# Side-chain replacements in a minibinder for a GNAT family acetyltransferase

The target is a GNAT family acetyltransferase from Alphaproteobacteria.

Target sequence: MSPDTDIIAATVDDASAVVSLWKACGLVVDYNPPMADFLRAVEQPSSTVLLAYEGDELVGSVMVGDDGHRAWIYYLATDPAHQRSGIGQRLVAAAEAWAAARGARKIQLMIRPSNHPVKDFYLATGYSETPRLVMAKWLDKEMTNQQIKDRN

Starting binder sequence: NEEREELFRQVEEQIEKVFPGSPQAETILEVATLAFEAASEEQQERILRRLLKRLEAHLARQQQ

Modelled complex:
């Protein structure tokens, strides 16, 4: 475990490096544009992306935001070459600190039910399941058409 | 320490040049301050030097 991990806030200059990290971690899907997601999170006052560095190497990132009611985590990424080094825990702790400093009383994330490794990770960091049905609707007509096609 | 305080002042000055009026400016300082709560003075100085180097690199690209 290295105490040399530095956590800082991203700026728009980090877009390419962070999107590349997200791709390497399997976090990019066709219907979520990662560059737009990154830029919106960094440029709005209610959200940010936190970066973990070891030396000059970007080894992890997490997106955190506050929607006025709850804080939320998205895009938690740790460089596959640095797994089990505690980087994920440090990023989550930094996201929690950021959210708490801004007045959030609860921080949440969504996990597919089948993603047991991610569930176990958050349980170990003190999170609890809070079962909810998440209802969603695409507001983008292109994505709505894609969803109808995939059902058929 | 005096060097850390000077680095912090330099970061603050450069942030306003690079991201004037941007939420990024405020967030950079907030996150650094939060990281300092558990950080040694050596780590605090390292973070500040990293931030300063990144801000200087941004300004250099603007001159192109």
């Amino acid at each position: 475990m290295s105490p040399d991990t530095d956590i800082i806030a991203a700026t728009v200059d980090d877009a390419s490096a962070v999107v590349s990290l997200w791709k390497a971690c399997g976090l990019v899907v066709d219907y979520n544009p990662p560059m737009a997601d990154f830029l919106r999170a960094v440029e709005q006052p209610s959200s940010t992306v936190l970066l973990a560095y070891e030396g000059d190497e970007l080894v992890g990132s997490v997106m955190v935001g506050d929607d006025g009611h709850r804080a939320w985590i998205y895009y938690l990424a740790t460089d596959p070459a640095h797994q089990r080094s505690g980087i994920g825990q440090r990023l989550v702790a930094a996201a929690e600190a950021w959210a708490a400093a801004r007045g959030a009383r609860k921080i949440q994330l969504m996990i597919r039910p089948s993603n047991h490794p991610v569930k176990d990770f958050y349980l170990a960091t003190g999170y609890s399941e809070t079962p909810r049905l998440v209802m969603a609707k695409w507001l983008d007509k292109e994505m709505t058409n894609q969803q109808i096609k995939d059902r058929n | 320490n005096e060097e850390r305080e000077e680095l912090f002042r330099q970061v603050e000055e450069q942030i306003e040049k690079v991201f004037p009026g941007s939420p990024q400016a405020e967030t950079i300082l907030e996150v650094a301050t939060l990281a300092f709560e558990a950080a040694s003075e050596e780590q605090q100085e390292r973070i500040l030097r990293r931030l300063l180097k990144r801000l200087e690199a941004h300004l250099a690209r603007q001159q192109q």

All structures and binding effects described here are computed predictions; none has been measured.

## Candidate 1

True or false: changing the starting binder's glutamine 24 to serine and arginine 54 to asparagine would favor binding.

Result: False; predicted binding is far weaker. In the starting design, Gln24 in helix 2 rests on target Thr11 and hydrogen-bonds to the Val12 backbone. Binder Arg54 in helix 3 lies against target Ile8, forms a salt bridge with Asp14 and hydrogen-bonds to Tyr53. The candidate has no reliable pose, perhaps because shorter side chains cannot reach these partners.

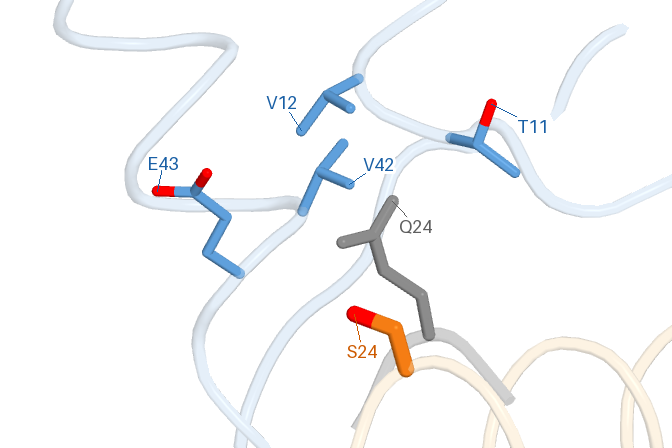
Glutamine 24 to serine, overlaid on the starting pose, with the old side chain gray, the new one orange and target Thr11, Val12, Val42 and Glu43 blue. These views use one predicted model apiece and draw its polar contacts as dashes; the text counts only contacts that most of the models share.

## Candidate 2

Which way does affinity move on changing the binder's arginine 46 to tyrosine and arginine 50 to isoleucine?

Result: Sharply downward, as modelled. Both arginines form salt bridges with target Asp6, and Arg46 also pairs with target Asp4. Removing positive charge beside this acidic patch may explain why no dependable pose emerges.

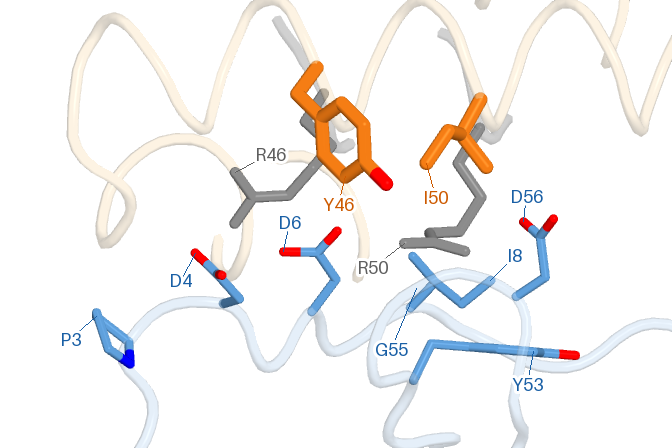
Arginine 46 to tyrosine and arginine 50 to isoleucine, overlaid on the starting pose near target Asp4, Asp6, Ile8 and Tyr53.

## Candidate 3

What's the verdict on changing the binder's proline 23 to arginine and arginine 61 to tyrosine?

Result: Unfavorable, with much weaker predicted binding. Pro23 sits against the target loop at Gln44 and Pro45, while binder Arg61 pairs with target Asp13. The candidate cannot be placed with confidence; extra bulk by the loop or the lost charge could be responsible.

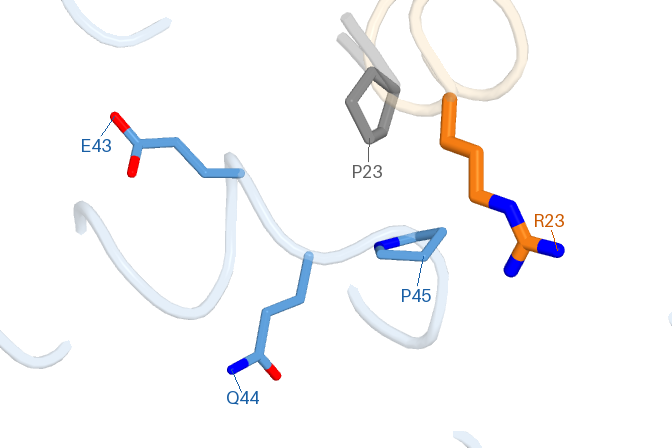
Proline 23 to arginine, beside target Glu43, Gln44 and Pro45.

## Candidate 4

Is changing the binder's leucine 34 to isoleucine likely to hurt the interaction?

Result: Yes, it is predicted to hurt. Leucine meets target Trp98 and Ala101, whereas isoleucine meets Ala97 and Trp98. The two are equal in size and both hydrophobic, so branching closer to the backbone may simply fit this target helix less well.

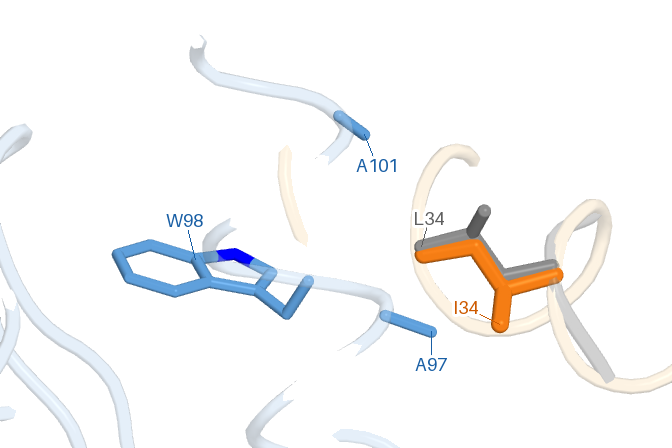
Leucine 34 to isoleucine, with target Ala97, Trp98 and Ala101.

## Candidate 5

Is the binder improved by changing its proline 23 to serine?

Result: It appears not; computed binding worsens. Serine keeps the contact with target Pro45 and adds a hydrogen bond to the Glu43 backbone, but no longer lies against Gln44. The new bond apparently fails to make up for the proline ring's fit or rigidity.

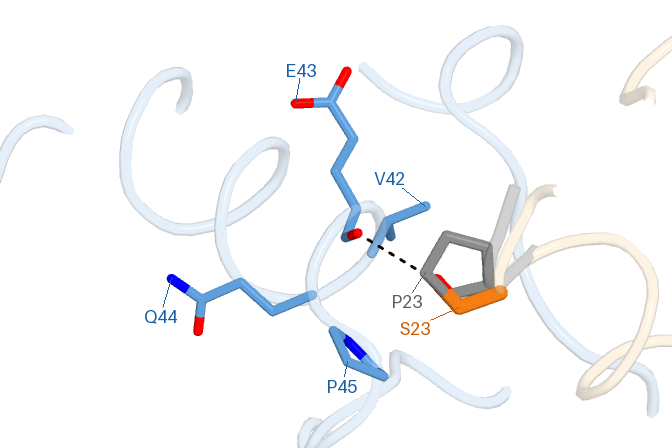
Proline 23 to serine, beside target Val42 through Pro45.

## Candidate 6

True or false: changing the binder's proline 23 to leucine and arginine 54 to asparagine would favor binding.

Result: False; binding is expected to be far weaker. The replacements remove the ring beside target Pro45 and the charge that pairs with Asp14, and no trustworthy pose remains. Sharing Asn54 with candidate 1 makes it a suspect, though neither candidate isolates it.

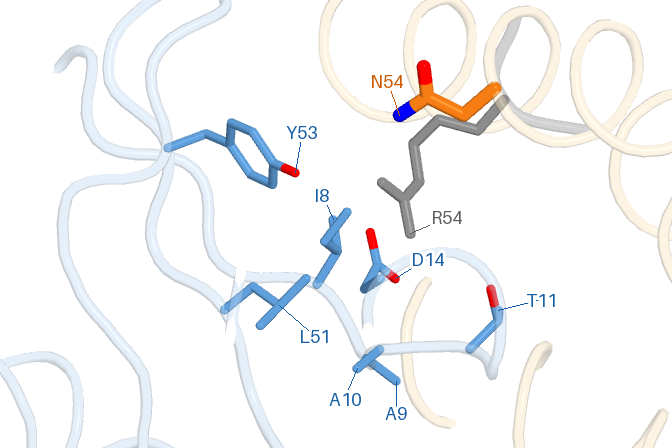
Arginine 54 to asparagine, overlaid on the starting pose near target Ile8, Asp14 and Tyr53.

## Candidate 7

Where does affinity go on changing the binder's proline 23 to alanine and glutamine 43 to tyrosine?

Result: Far downward, in the prediction. Alanine retains target Pro45 but loses Gln44. Binder Gln43 hydrogen-bonds to target Asp6 and the Thr5 backbone, while tyrosine bonds to the Ile7 backbone instead. Either change could account for the decline.

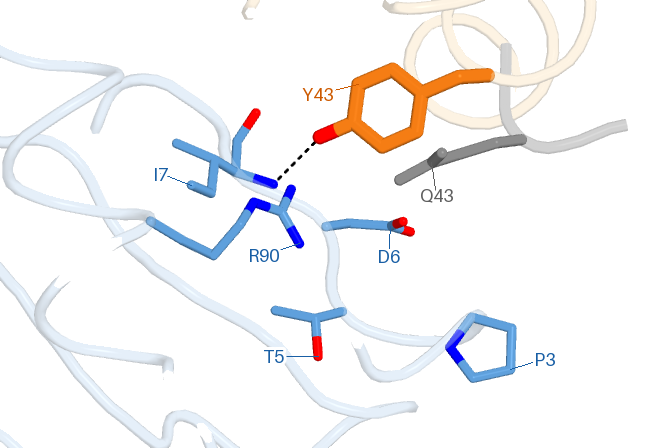
Glutamine 43 to tyrosine, near target Thr5, Asp6 and Ile7.

## Candidate 8

What's the verdict on changing the binder's alanine 35 to methionine?

Result: Favorable; predicted binding improves. Alanine only grazes target Ile7, whereas methionine settles against both Ile7 and Ala94. Its long, flexible, nonpolar side chain probably fills space between the target's strand and helix. Binder Gln43 also gains a hydrogen bond to the backbone of target Pro3. This candidate becomes the template, the best design so far, on which further replacements are made.

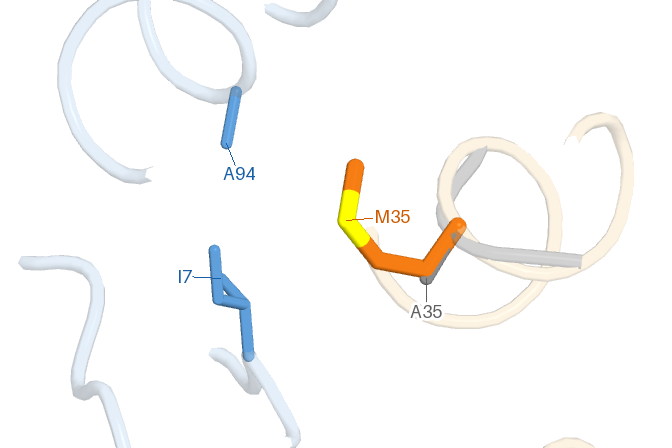
Alanine 35 to methionine, with target Ile7 and Ala94.

## Candidate 9

Would changing the template's threonine 27 to serine and arginine 54 to valine harm the interaction?

Result: Yes, the predicted harm is large. Serine lacks the methyl group of Thr27, which rests on target Thr48, and valine cannot reproduce arginine's polar bonds to target Asp14 and Tyr53. With the pose uncertain, these remain possible causes only.

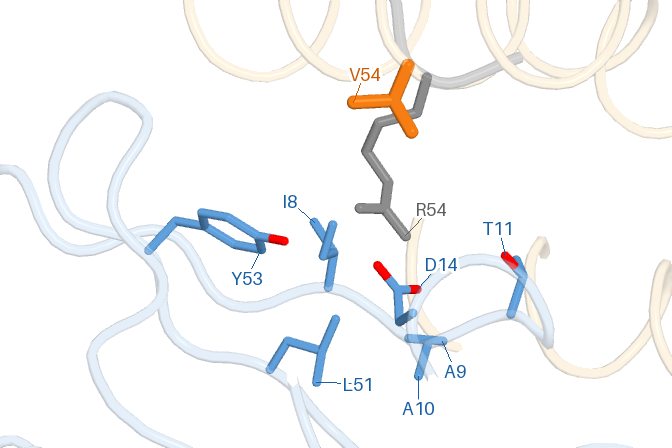
Arginine 54 to valine, overlaid on the template's pose near target Ile8, Asp14 and Tyr53.

## Candidate 10

Is the template improved by changing isoleucine 28 to valine and methionine 35 to valine?

Result: It appears not; modelled binding worsens greatly. Ile28 leans on target Thr11, and binder Met35 spans target Ile7 and Ala94. Shortening both may leave gaps beneath helix 2, although there is no reliable pose to confirm this.

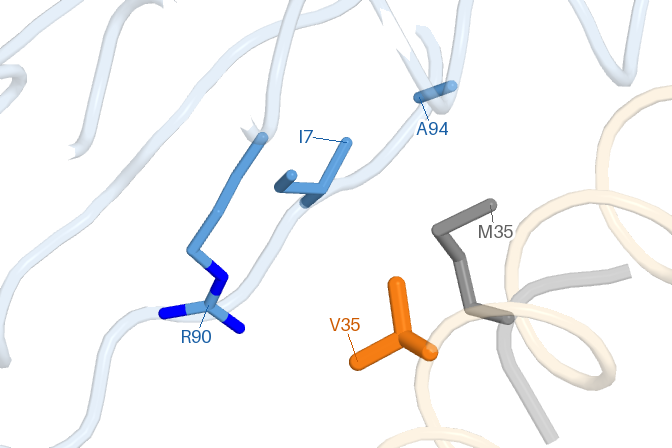
Methionine 35 to valine, with target Ile7, Arg90 and Ala94.

## Candidate 11

True or false: relative to the template, changing threonine 27 to glutamine and histidine 58 to alanine would favor binding.

Result: True, according to the prediction. Glutamine keeps threonine's contact with target Thr48, lies against Trp98, and hydrogen-bonds to Trp98 and the backbones of Pro45 and Ser47. Binder Pro23 also gains contact with target Glu43. Alanine gives up histidine's hydrogen bond and packing with target Asp13. The longer amide's reach plausibly outweighs that loss, but the effects are not separated. Both replacements enter the template.

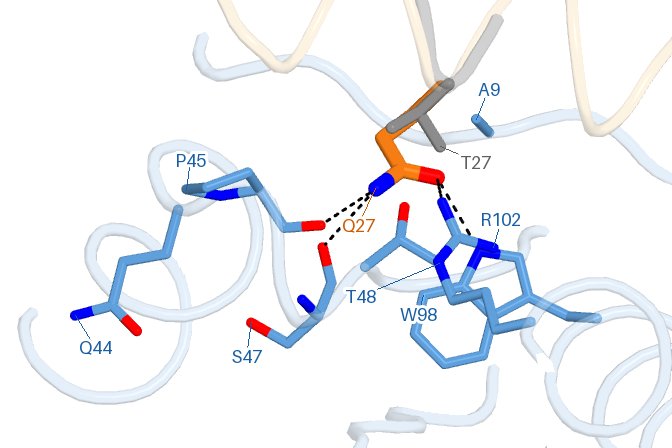
Threonine 27 to glutamine, among target Pro45, Ser47, Thr48 and Trp98.

## Candidate 12

Which way does affinity move on changing the template's glutamine 27 to serine and arginine 54 to tyrosine?

Result: Steeply downward, as computed. The binder takes a different pose, with Ser27 against target Ile7 and Tyr54 against target Glu96 and Ala100, hydrogen-bonding to the glutamate. Losing the original polar bonds on both helices may leave too little to hold the earlier orientation.

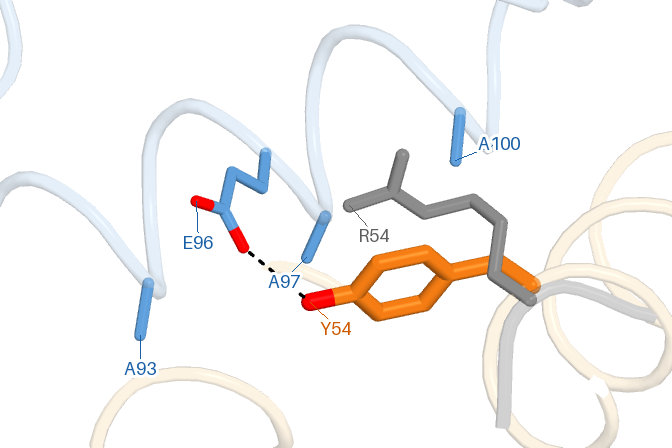
Arginine 54 to tyrosine, with the template overlaid on the candidate's pose near target Ala93, Glu96, Ala97 and Ala100.

## Candidate 13

What's the verdict on changing the template's leucine 34 to tryptophan and arginine 46 to histidine?

Result: Unfavorable, with far weaker binding expected. No convincing pose is found. Tryptophan may be too bulky for leucine's place against target Trp98 and Ala101, while histidine, shorter and mostly neutral, is unlikely to sustain arginine's salt bridges to Asp4 and Asp6.

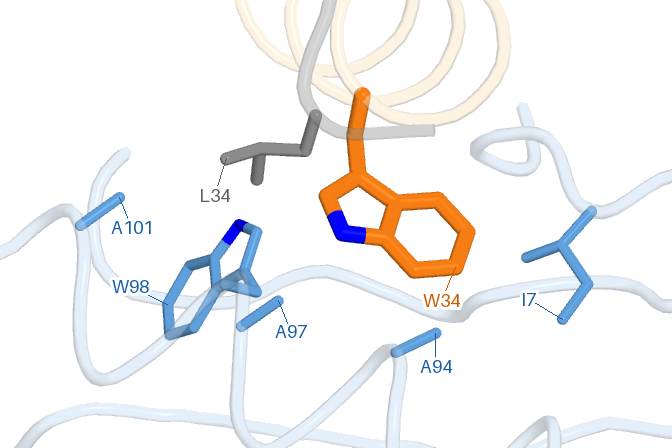
Leucine 34 to tryptophan, overlaid on the template's pose near target Ala97, Trp98 and Ala101.

## Candidate 14

Is changing the template's glutamine 43 to glutamate and arginine 54 to lysine likely to hurt?

Result: Yes, predicted binding weakens. In this template Gln43 only brushes target Pro3, and glutamate makes no lasting contact. Lysine preserves the packing with target Ile8 and the salt bridge to Asp14, but loses the hydrogen bond to Tyr53. That loss may matter, as may added negative charge near an acidic stretch of the target.

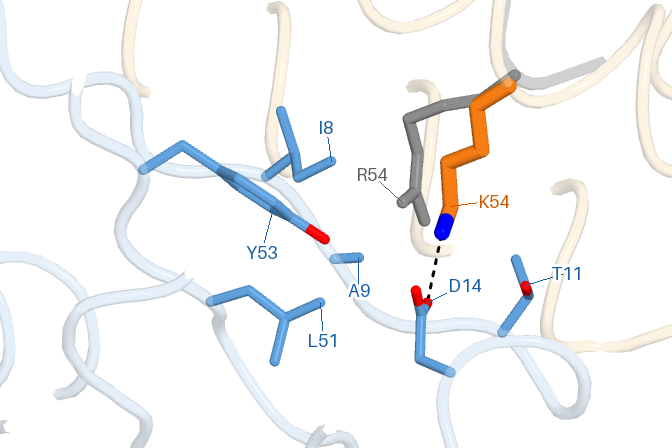
Arginine 54 to lysine, with target Ile8, Asp14 and Tyr53.

## Candidate 15

Is the template improved by changing leucine 34 to alanine and lysine 53 to glutamate?

Result: It appears not; computed binding is much worse. The pose becomes uncertain. Alanine probably cannot cover target Trp98 and Ala101 as leucine does. Binder Lys53 hardly reaches target Asp56, but reversing its charge could introduce repulsion.

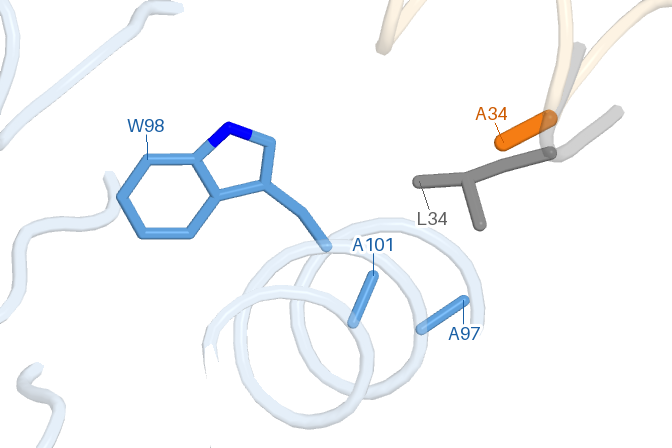
Leucine 34 to alanine, with target Ala97, Trp98 and Ala101.

## Candidate 16

True or false: changing the template's phenylalanine 19 to tyrosine and lysine 53 to methionine would favor binding.

Result: False; predicted binding is about the same. Tyr19, in a binder loop, keeps phenylalanine's contact with target Thr11 and adds hydrogen bonds to Thr11 and Asp13. Methionine loses lysine's faint contact with target Asp56. The effects may be small or may cancel, and the template stays as it is.

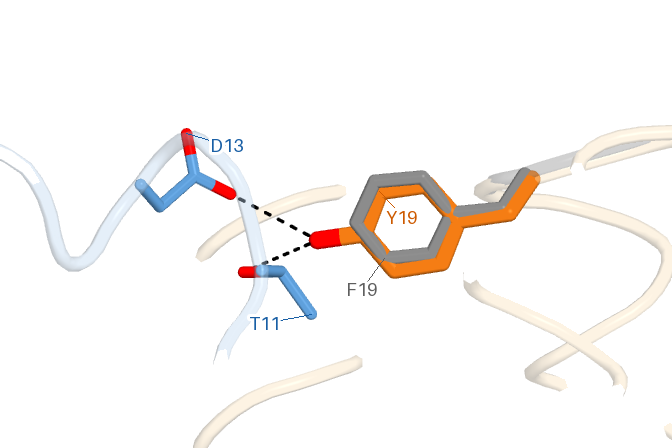
Phenylalanine 19 to tyrosine, with target Thr11 and Asp13.

## Candidate 17

Where does affinity go on changing the template's glutamate 30 to leucine?

Result: Essentially nowhere, as modelled. In this template glutamate only skims target Ala101 and Arg102, and leucine is similarly marginal against Trp98 and Ala101. Binder Leu34 gains contact with target Ala97 without evident benefit. Position 30 seems peripheral, and the replacement is not kept.

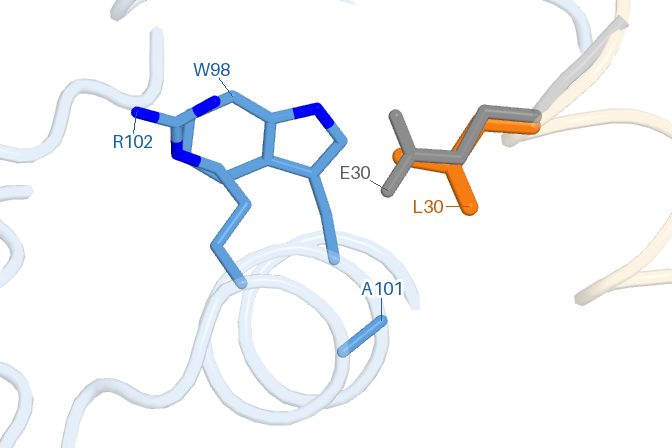
Glutamate 30 to leucine, near target Trp98, Ala101 and Arg102.

## Candidate 18

What's the verdict on changing the template's glutamine 27 to serine and methionine 35 to valine?

Result: Unfavorable, with weaker predicted binding. Serine loses glutamine's hydrogen bonds to target Pro45, Ser47 and Trp98 and scarcely reaches the surface. Valine holds on to target Ile7 but loses Ala94. Both changes suggest that length matters here, though their shares are unknown.

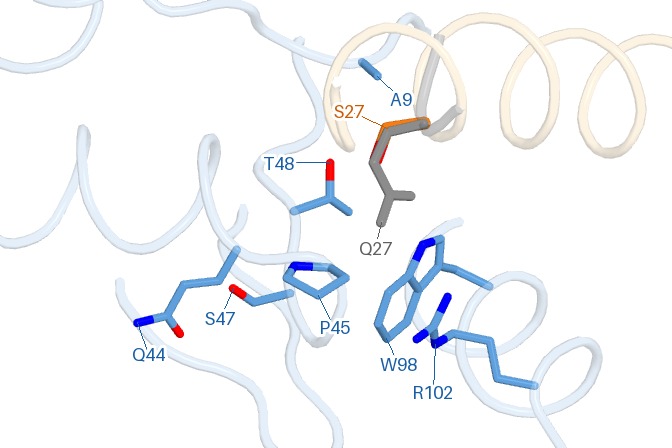
Glutamine 27 to serine, among target Pro45, Ser47, Thr48 and Trp98.

## Candidate 19

Would changing the template's phenylalanine 19 to tyrosine and glutamate 37 to glycine hurt the interaction?

Result: No, it is predicted to help. Tyrosine again keeps the ring against target Thr11 and adds hydrogen bonds to Thr11 and Asp13. Neither residue at binder position 37 makes a steady target contact. Elsewhere, binder Gln24 gains packing with target Val12, while binder Gln27 loses its packing with target Thr48 and its bond to the Pro45 backbone. Since Tyr19 brings no net gain in candidate 16, the contacts do not fully explain the improvement. Both replacements are kept.

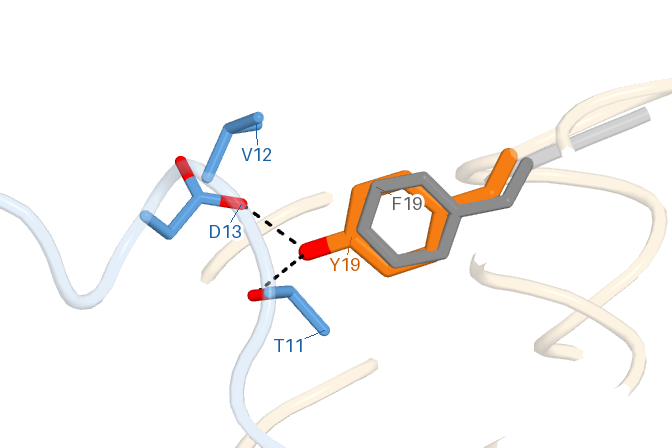
Phenylalanine 19 to tyrosine, beside target Thr11, Val12 and Asp13.

## What does this target want from a binder?

Candidate 19 is the best design overall, with a confidently modelled interface and far better predicted binding than the start. It carries phenylalanine 19 to tyrosine, threonine 27 to glutamine, alanine 35 to methionine, glutamate 37 to glycine and histidine 58 to alanine.

Final binder sequence: NEEREELFRQVEEQIEKVYPGSPQAEQILEVATLMFGAASEEQQERILRRLLKRLEAALARQQQ

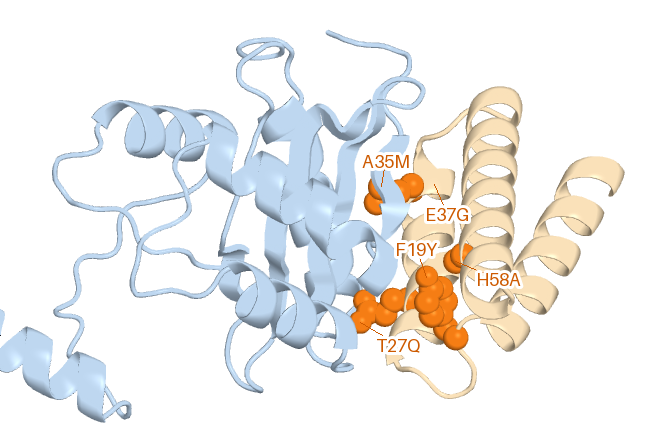
The whole final complex, with the target pale blue, the binder pale orange and side chains that differ from the start as orange spheres.

The predictions favor a closely fitted hydrophobic center. Binder Ile28, Val31 and Leu51 together cover target Ile8, Ala9, Thr11 and Leu50. Binder position 34 prefers leucine to isoleucine against target Trp98 and Ala101. Position 35 benefits from methionine reaching target Ile7 and Ala94, the only gain traced to a single replacement.

Around that center, they favor arginines facing acidic residues: binder Arg46 and Arg50 at target Asp6, binder Arg54 at target Asp14 and Tyr53, and binder Arg61 at target Asp13. They also favor proline at binder position 23 and side chains able to hydrogen-bond at 19, 24 and 27, here tyrosine and two glutamines. Except for proline, this evidence comes from paired replacements. Binder position 30 tolerates leucine, and histidine at 58 appears dispensable alongside Gln27.

The predictions argue against removing the interface arginines, shortening binder residues 27 and 35, reshaping Leu34, or trading the fit of Pro23 for an extra hydrogen bond.